Learning what a four helix bundle protein wants from an antibody

The target is a four helix bundle protein from bacteria, and the sequence shown may be one domain of it: MGDSSFRDLKVWQRAIELSVAIYRMTGAFPREEMYGLTAQLRRADVSIASNIAEGYGRMSAKEYTYFLGIARGSTLEVQTHLVIAKELGFADEANLQRTEGLAHEVGKMLWAMLNKL
The starting binder is an antibody Fv, heavy chain variable domain then light: VH: QVQLVQSGAEVKKPGASVKVSCRASGYSYTENTASWVRQAPGQGLEWMGWILVGWHKTDYSQKLQGRVTMTTDTSTNTVYMELRTLQSDDTAVYYCARVFPNEDSDNYNPVKIVWGQGTTVTVSS VL: DVVMTQSPLSLPVTLGQPASISCRSSQSLVDDDGDTYLNWFQQGPGQSPRRLIYKVSNRDSGVPDRFSGSGSGTDFTLKISRVEAEDVGVYYCMQGLESPYTFGGGTKVEIK

Backbone model:
Amino acid sequence: MGDSSFRDLKVWQRAIELSVAIYRMTGAFPREEMYGLTAQLRRADVSIASNIAEGYGRMSAKEYTYFLGIARGSTLEVQTHLVIAKELGFADEANLQRTEGLAHEVGKMLWAMLNKL
Amino acid sequence: QVQLVQSGAEVKKPGASVKVSCRASGYSYTENTASWVRQAPGQGLEWMGWILVGWHKTDYSQKLQGRVTMTTDTSTNTVYMELRTLQSDDTAVYYCARVFPNEDSDNYNPVKIVWGQGTTVTVSS
Amino acid sequence: DVVMTQSPLSLPVTLGQPASISCRSSQSLVDDDGDTYLNWFQQGPGQSPRRLIYKVSNRDSGVPDRFSGSGSGTDFTLKISRVEAEDVGVYYCMQGLESPYTFGGGTKVEIK
Repeated sequence: MGDSSFRDLKVWQRAIELSVAIYRMTGAFPREEMYGLTAQLRRADVSIASNIAEGYGRMSAKEYTYFLGIARGSTLEVQTHLVIAKELGFADEANLQRTEGLAHEVGKMLWAMLNKL
Repeated sequence: QVQLVQSGAEVKKPGASVKVSCRASGYSYTENTASWVRQAPGQGLEWMGWILVGWHKTDYSQKLQGRVTMTTDTSTNTVYMELRTLQSDDTAVYYCARVFPNEDSDNYNPVKIVWGQGTTVTVSS
Repeated sequence: DVVMTQSPLSLPVTLGQPASISCRSSQSLVDDDGDTYLNWFQQGPGQSPRRLIYKVSNRDSGVPDRFSGSGSGTDFTLKISRVEAEDVGVYYCMQGLESPYTFGGGTKVEIK
């Protein structure tokens, strides 16, 4: 990699904001969810920023598209888990709404990178 | 509302180069795909290539490989297309297009494509 | 390169009547995941192109529902259920599966 870093990417920075929101919110989930929804949501979330960084490091269009595609899919998984958490009443409504907004925003940013014409 | 404004018309001689700019205004986000399409007089559309702004990733039409370079200036939210070694059959209107996140909360349409107004490049001896 | 063939080249149509434009690709446009990369564009007189439909049948934002796309594999159709005066222009299909991305030759829609 040259002097530029994936840390300068706005999409990566926004994905980190989402991760912070998710970890803070899931910290208040029921303890019995530690290996359930909490773990699943955190795993899907971490995959977003990780695959953005991986895609940035790839030289070919095919490879970076692959990793950005995984990141985009992980945003959908996060959105699904947030719906489940909402339906079960696991988090306060304001935090859920904000976290959902961040997940949608990151997903749209990734789609704008993947949609070529 | 986001708009793409392209640089003005150019007249060039064979063998010269042209660099067309495409600046986004009304929107500060810069990490998206920009594409260039050209249209010769009375002809159809021809894809030239794309660049992922902020990521320095490109894909160029094989026909133009070696003659085209796409670059960006993220501080001004501008993309550039440079075409070298111009010939008369490069006479065309050159369009830029960029894909933006849709500000609408509607998940059915997560992005929108915005087009520049076109830049006429005339190559004549 | 994938060759895209449109028909007809010129399509005079009466206001309020349906229009149908055909596009054929020289190879399948289906990727490994089952998505089909066929898009439709519209270009009014003196205007920039505008994407109407992506991945065969999905309308872009702001595209009226009188426009619909269909087809599979190598054969695709754009339909306008009731042509309006603003629909005058040239319509292009494009494949986005394999670089270089390629357009059809265009279909000029005009009111007779």
Everything said here about structure and binding is computed from models of the target and binder together; none of it has been measured.

The first variant makes two swaps in CDR-H3, H:N102D and H:P110D. Binder residues carry the prefix H: or L: for heavy or light chain and are counted sequentially along each chain; target residues have no prefix. In the starting design, H:N102 makes a backbone hydrogen bond to the target's K108, and H:P110 rests against W111. Together the swaps are expected to make little difference, so the starting design stays the working design. D102 keeps the hydrogen bond, as it can because the backbone makes it, while D110 loses its hold on W111. H:Y108 picks up contacts with R72 and T75, which may offset that loss.

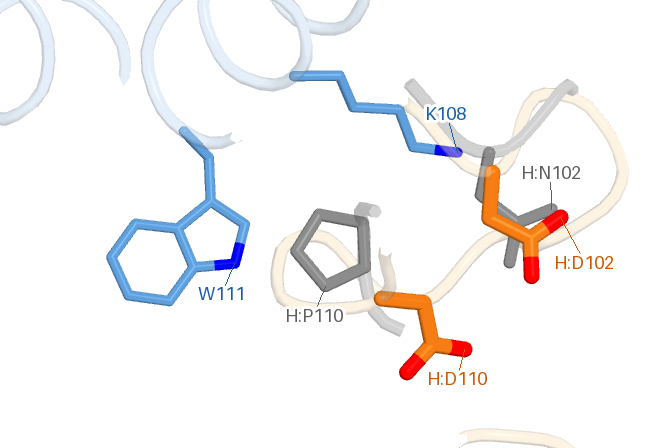
Close-up of H:N102D and H:P110D with the target's K108 and W111; the old side chains are gray, the new ones orange and the target's residues blue. These views use one predicted model apiece and draw its polar contacts as dashes; the description keeps to bonds found in a majority of the models.

Next come H:F100Q in CDR-H3 and L:Y101F in CDR-L3. Both old residues sit at the edge of the interface, H:F100 only grazing A112 and L:Y101 only grazing K116. The predicted effect is again close to nil, and the working design is unchanged. Q100 still just grazes A112. F101 settles more firmly against K116, but L:R51 loses a hydrogen bond to N115. Edge positions like these probably have little to lose.

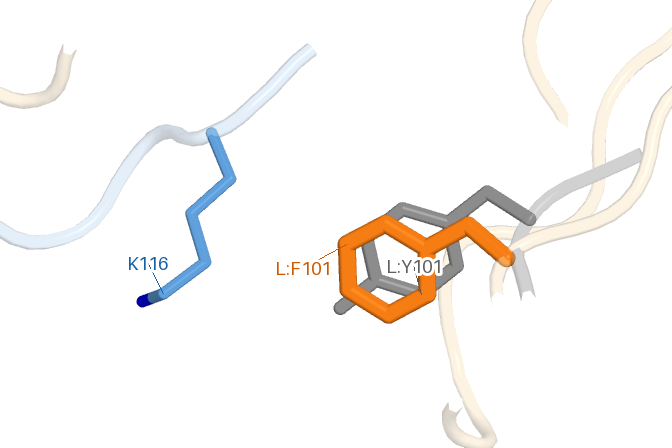
Close-up of L:Y101F beside the target's K116.

The third variant pairs H:E31Y in CDR-H1 with H:P101M in CDR-H3. H:E31 lies against L9, K10 and M113, and its side chain hydrogen-bonds to the backbone of K10 and V11. H:P101 sits against K108, M109 and A112. This pair is expected to hurt badly, and it is dropped. Y31 still touches K10 and M113 and adds M109, but both hydrogen bonds are gone; M101 keeps only K108. Losing the glutamate's negative charge beside K10 is a likely part of the cost, though the two swaps can't be separated.

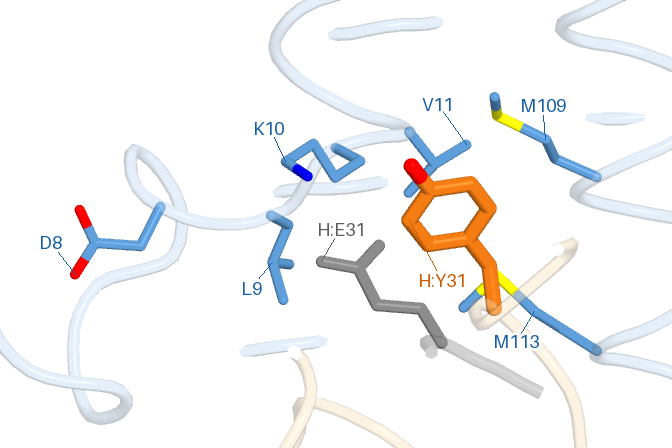
Close-up of H:E31Y with the target's D8, L9, K10, V11, M109 and M113.

Now two acids go into CDR-H1 of the same working design: H:Y29D and H:E31D. H:Y29 rests on K10 and M109, and H:E31 has the contacts just described. The variant is expected to hurt, and it isn't kept. D31 holds nearly everything E31 held, including the backbone hydrogen bonds. D29 forms a salt bridge with R14 but loses M109 and lies close to E105, which is also negative. That repulsion, with the loss of an aromatic ring, may outweigh the salt bridge.

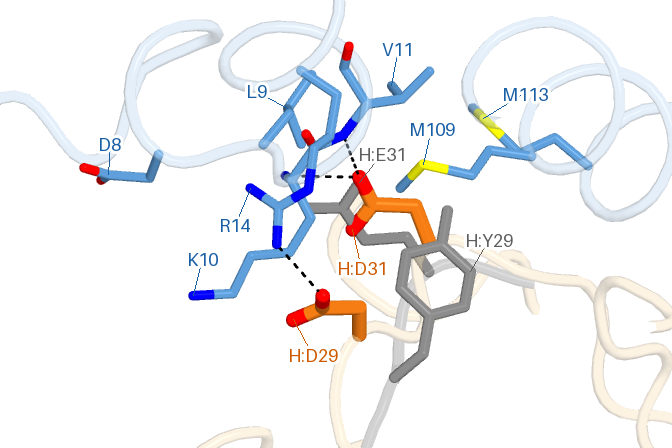
Close-up of H:Y29D and H:E31D with the target's D8, L9, K10, V11, R14, M109 and M113.

The fifth variant combines H:N32G in CDR-H1 with H:K57V in CDR-H2. H:N32 touches A112. H:K57 lies along Y64, and its side chain hydrogen-bonds to the backbone of Y56 and R58. The pair is expected to help, and both swaps enter the working design. The contacts don't readily explain this: G32 only brushes A112 and M113, and V57 keeps Y64 but gives up both hydrogen bonds. One possibility is that removing lysine's positive charge near R58 is a relief. Nothing here shows which swap matters more.

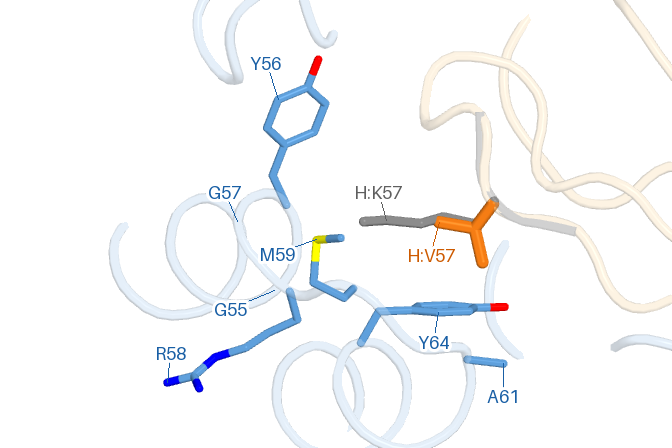
Close-up of H:K57V with the target's G55, Y56, G57, R58, M59, A61 and Y64.

On this new working design, H:Y29W is tried with H:E31Y. H:Y29 now touches M109, and H:E31 still holds L9, K10 and M113 along with the backbone of K10 and V11. The expected result is a large loss, and the working design stands. W29 has no steady contact with the target at all, and Y31 reaches K10 and M109 without the glutamate's hydrogen bonds. Tryptophan's larger ring system may simply not fit where tyrosine did.

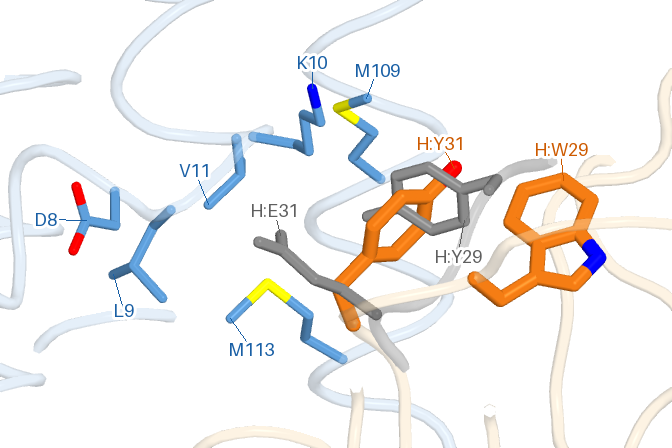
Close-up of H:Y29W and H:E31Y with the target's D8, L9, K10, V11, M109 and M113.

The next variant has H:S35P in CDR-H1 and H:W55L in CDR-H2. H:S35 touches L117. H:W55 covers a broad patch: L9, I52, G55, Y56, L68 and M113. The prediction barely moves, and neither swap is carried forward. P35 stays on L117. L55 keeps L9 and Y56 and gains Y64, but lets go of the rest, as a smaller side chain might. Why that costs so little isn't clear from the contacts.

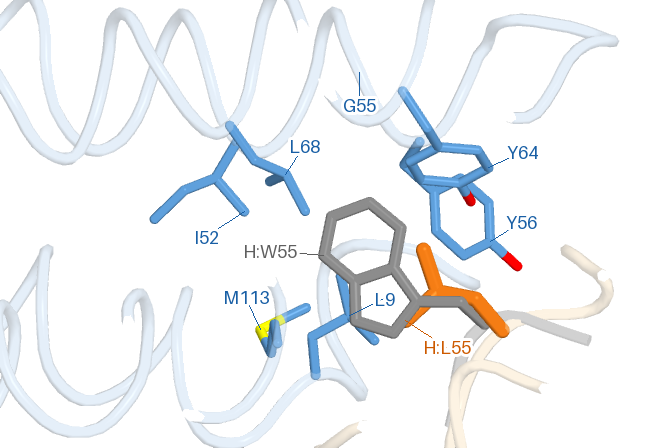
Close-up of H:W55L with the target's L9, I52, G55, Y56, Y64, L68 and M113.

Then H:N107Y in CDR-H3 is paired with L:Y101H in CDR-L3. H:N107 has no steady contact with the target, and L:Y101 only skims K116. The pair is expected to leave binding about where it was, so the working design holds. Y107 now lies against H104, and H101 touches L117 and hydrogen-bonds to its backbone. Elsewhere, L:N39 loses its own hydrogen bond to that backbone and H:I113 comes off L117, so the gains are probably cancelled.

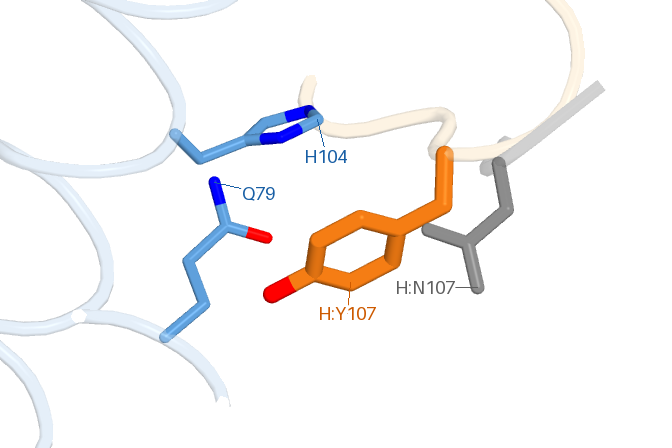
Close-up of H:N107Y with the target's Q79 and H104.

The ninth variant returns to two familiar positions with H:E31F and H:P101L. The old residues are as before: E31 on L9, K10 and M113 with its two backbone hydrogen bonds, P101 on K108, M109 and A112. The variant is expected to hurt and is set aside. F31 moves over to M109 and A112, and L101 keeps only K108. Phenylalanine has no charge to offer K10 and can't make side chain hydrogen bonds, which probably counts against it.

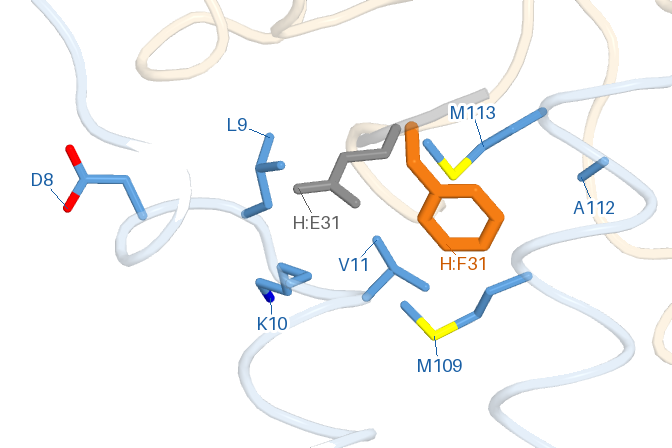
Close-up of H:E31F with the target's D8, L9, K10, V11, M109, A112 and M113.

Two trimming swaps follow, H:L52A in CDR-H2 and H:V111G in CDR-H3. H:L52 touches Y64 and M113; H:V111 touches W111, A112 and N115. Little change is expected, and the working design stays as it is. A52 keeps Y64 but not M113, and G111 hardly meets the target. H:T33 and H:N102 also lose hydrogen bonds, while H:N107 gains one to Q79. On contacts alone a loss would seem likely, so the neutral prediction remains unexplained.

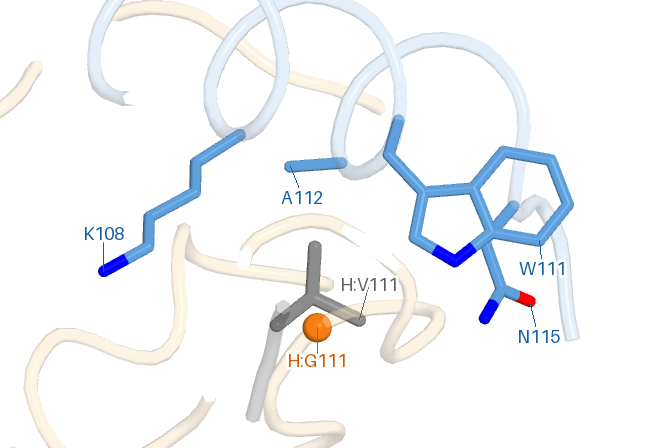
Close-up of H:V111G with the target's K108, W111, A112 and N115.

H:W55L now comes back with a different partner, H:P101W. W55 still covers its broad patch from L9 to M113, and P101 still sits on K108, M109 and A112. This combination is expected to hurt a great deal, and it is rejected. L55 makes the same contacts as in its earlier test, where the prediction held steady. W101 touches E105 and K108 but leaves M109 and A112. The bulky tryptophan is therefore the likelier problem, though the two swaps may also be worse together.

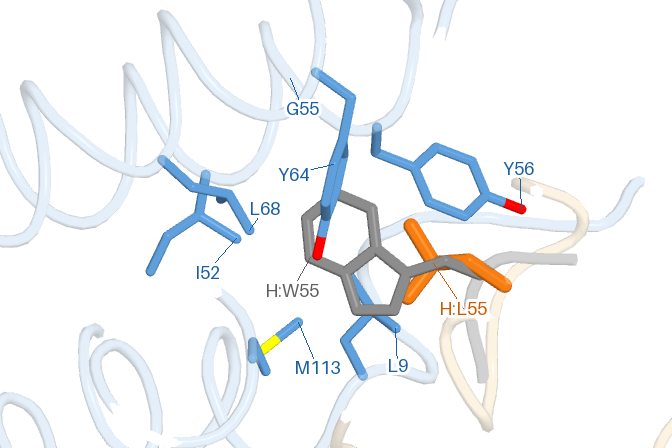
Close-up of H:W55L with the target's L9, I52, G55, Y56, Y64, L68 and M113.

Two CDR-H2 swaps come next, H:W50Q and H:G54I. H:W50 lies against A61, Y64 and K116, while H:G54 only grazes L9 and Y56. The predicted loss is large, and the working design is kept. I54 gains firmer contact with L9 and Y56, yet Q50 retains no more than a light touch on K116. Swapping a large aromatic side chain for a smaller polar one plausibly gives up much nonpolar contact, but I54 may contribute too.

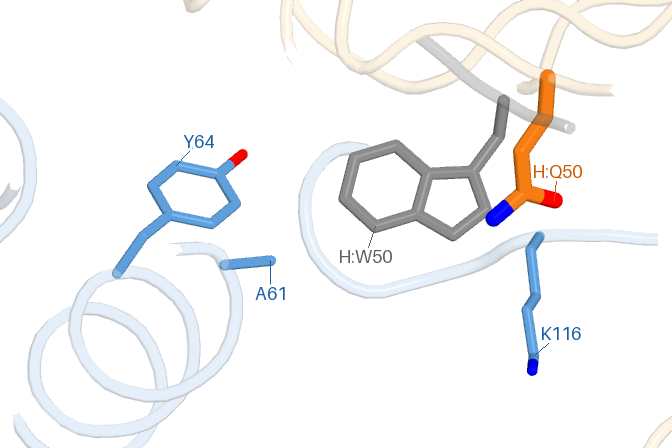
Close-up of H:W50Q with the target's A61, Y64 and K116.

The following variant tries H:W55F together with H:P110D. W55 has its usual six neighbors, and P110 rests on W111. The pair is expected to help, and both swaps join the working design. F55 keeps L9, G55, Y56, L68 and M113, losing only I52, while D110 just brushes W111. Phenylalanine is smaller but still aromatic, which may be why it holds this patch so well. P110D made little difference beside N102D earlier, but its share here isn't isolated.

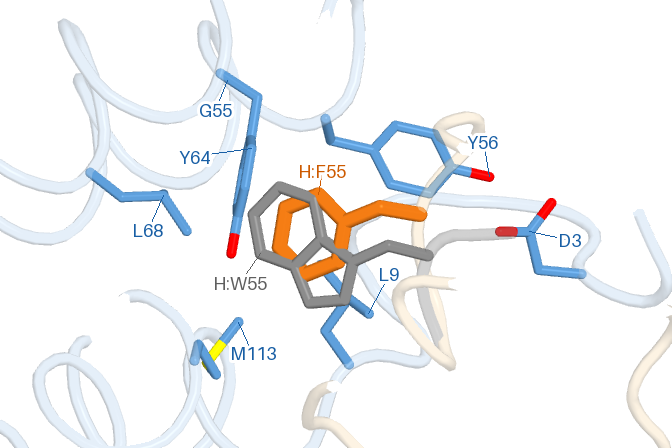
Close-up of H:W55F with the target's D3, L9, G55, Y56, Y64, L68 and M113.

From there, H:T33V in CDR-H1 is made with H:V99I in CDR-H3. In the current working design, the side chain of H:T33 hydrogen-bonds to the backbone of N115, and H:V99 touches A112, N115 and K116. This too is expected to help, and both swaps are carried forward. V33 gives up the hydrogen bond and lies against K116; I99 keeps all three of V99's neighbors. H:A97 also gains L117. More nonpolar surface in this region may be what pays, whichever swap supplies it.

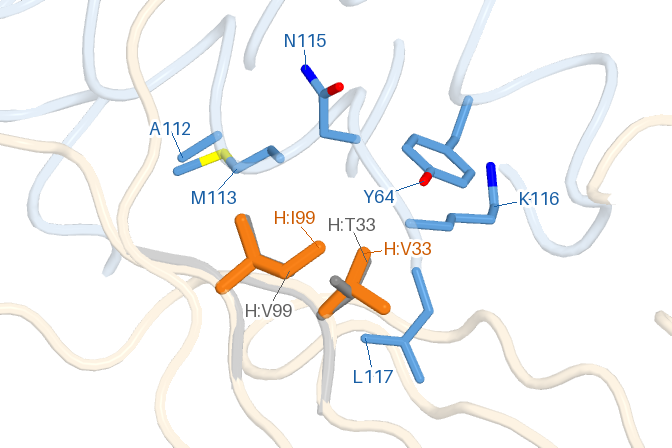
Close-up of H:T33V and H:V99I with the target's Y64, A112, M113, N115, K116 and L117.

The next variant puts larger rings at two places, H:G54Y in CDR-H2 and L:M94F in CDR-L3. H:G54 only grazes L9 and Y56, and L:M94 sits on L117. It is expected to hurt badly, and the working design is untouched. Y54 does gain a firm contact with L9, and F94 keeps L117, but H:V57 loses M59 and S60, and H:A97 loses L117. Bulk at position 54 may disturb its surroundings, though F94 can't be cleared.

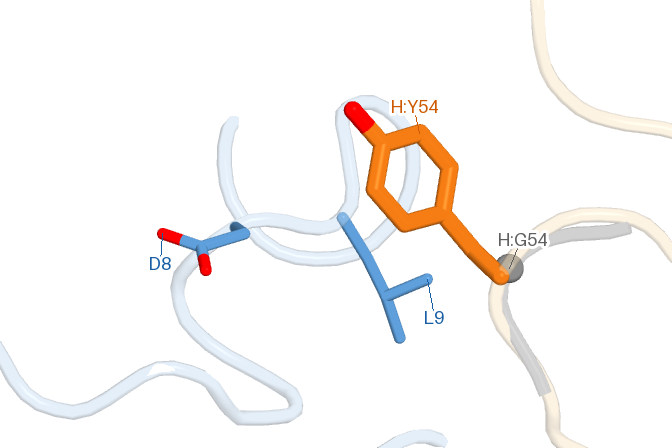
Close-up of H:G54Y with the target's D8 and L9.

Another variant joins H:E31D to H:E103V in CDR-H3. E31 again holds L9, K10, M113 and the backbone of K10 and V11, while H:E103 only skims K108. The pair is expected to hurt, and it is not adopted. D31 keeps the hydrogen bonds and M113 but no longer lies against L9 or K10. V103 skims E105 and K108. Aspartate's shorter side chain may be less suited here even with its charge intact, but the contacts don't settle it.

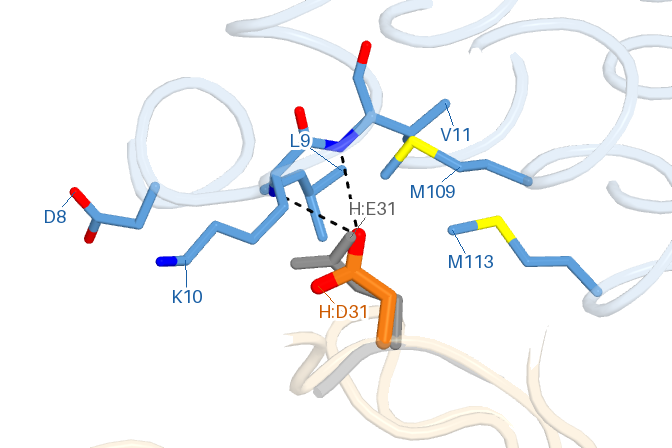
Close-up of H:E31D with the target's D8, L9, K10, V11, M109 and M113.

That leaves the working design from the H:T33V and H:V99I variant as the overall best. It differs from the start by H:N32G, H:T33V, H:W55F, H:K57V, H:V99I and H:P110D, and is expected to bind far better than the start: VH: QVQLVQSGAEVKKPGASVKVSCRASGYSYTEGVASWVRQAPGQGLEWMGWILVGFHVTDYSQKLQGRVTMTTDTSTNTVYMELRTLQSDDTAVYYCARIFPNEDSDNYNDVKIVWGQGTTVTVSS VL: DVVMTQSPLSLPVTLGQPASISCRSSQSLVDDDGDTYLNWFQQGPGQSPRRLIYKVSNRDSGVPDRFSGSGSGTDFTLKISRVEAEDVGVYYCMQGLESPYTFGGGTKVEIK

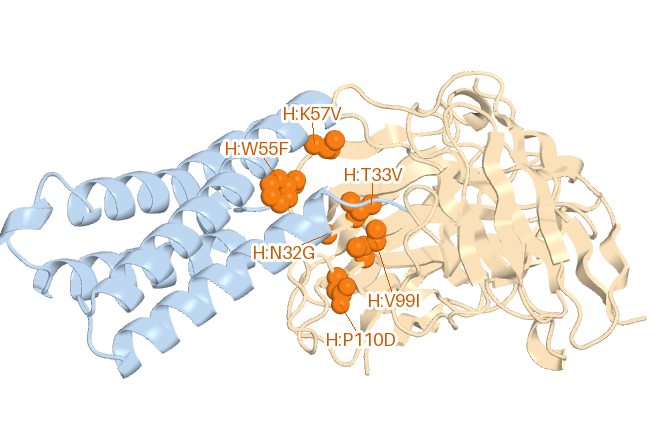
The whole final complex, with the target pale blue, the binder pale orange and the side chains that differ from the start shown as orange spheres.

What does this target want from a binder, as far as the predictions go? In CDR-H1, they favor glutamate at H:31, beside K10: aspartate, tyrosine and phenylalanine all appear only in variants expected to hurt, though always with a second swap. Tyrosine at H:29 looks worth keeping, since aspartate and tryptophan fare poorly there, with the same caution.

CDR-H2 supplies aromatic surface. H:W50 covers A61, Y64 and K116, and its one replacement, glutamine, comes in a variant with a large predicted loss. Position H:55 suits an aromatic ring facing L9, Y56, L68 and M113; phenylalanine appears in a gain, while leucine is neutral once and part of a large loss once. Valine at H:57 is favored over lysine, though only alongside N32G. Glycine at H:54 seems best left alone, as isoleucine and tyrosine both come with large losses.

In CDR-H3, compact proline at H:101 fits against K108, M109 and A112; methionine, leucine and tryptophan all accompany losses. Small nonpolar side chains at H:33 and H:99 are favored near K116 and A112, though tested only as a pair. Changes at H:102, H:107, H:52, H:111 and L:101 seem to matter little. The habits to avoid are removing the acid beside K10, adding bulk at H:54 or H:101, and trading the aromatic at H:50 for a polar side chain.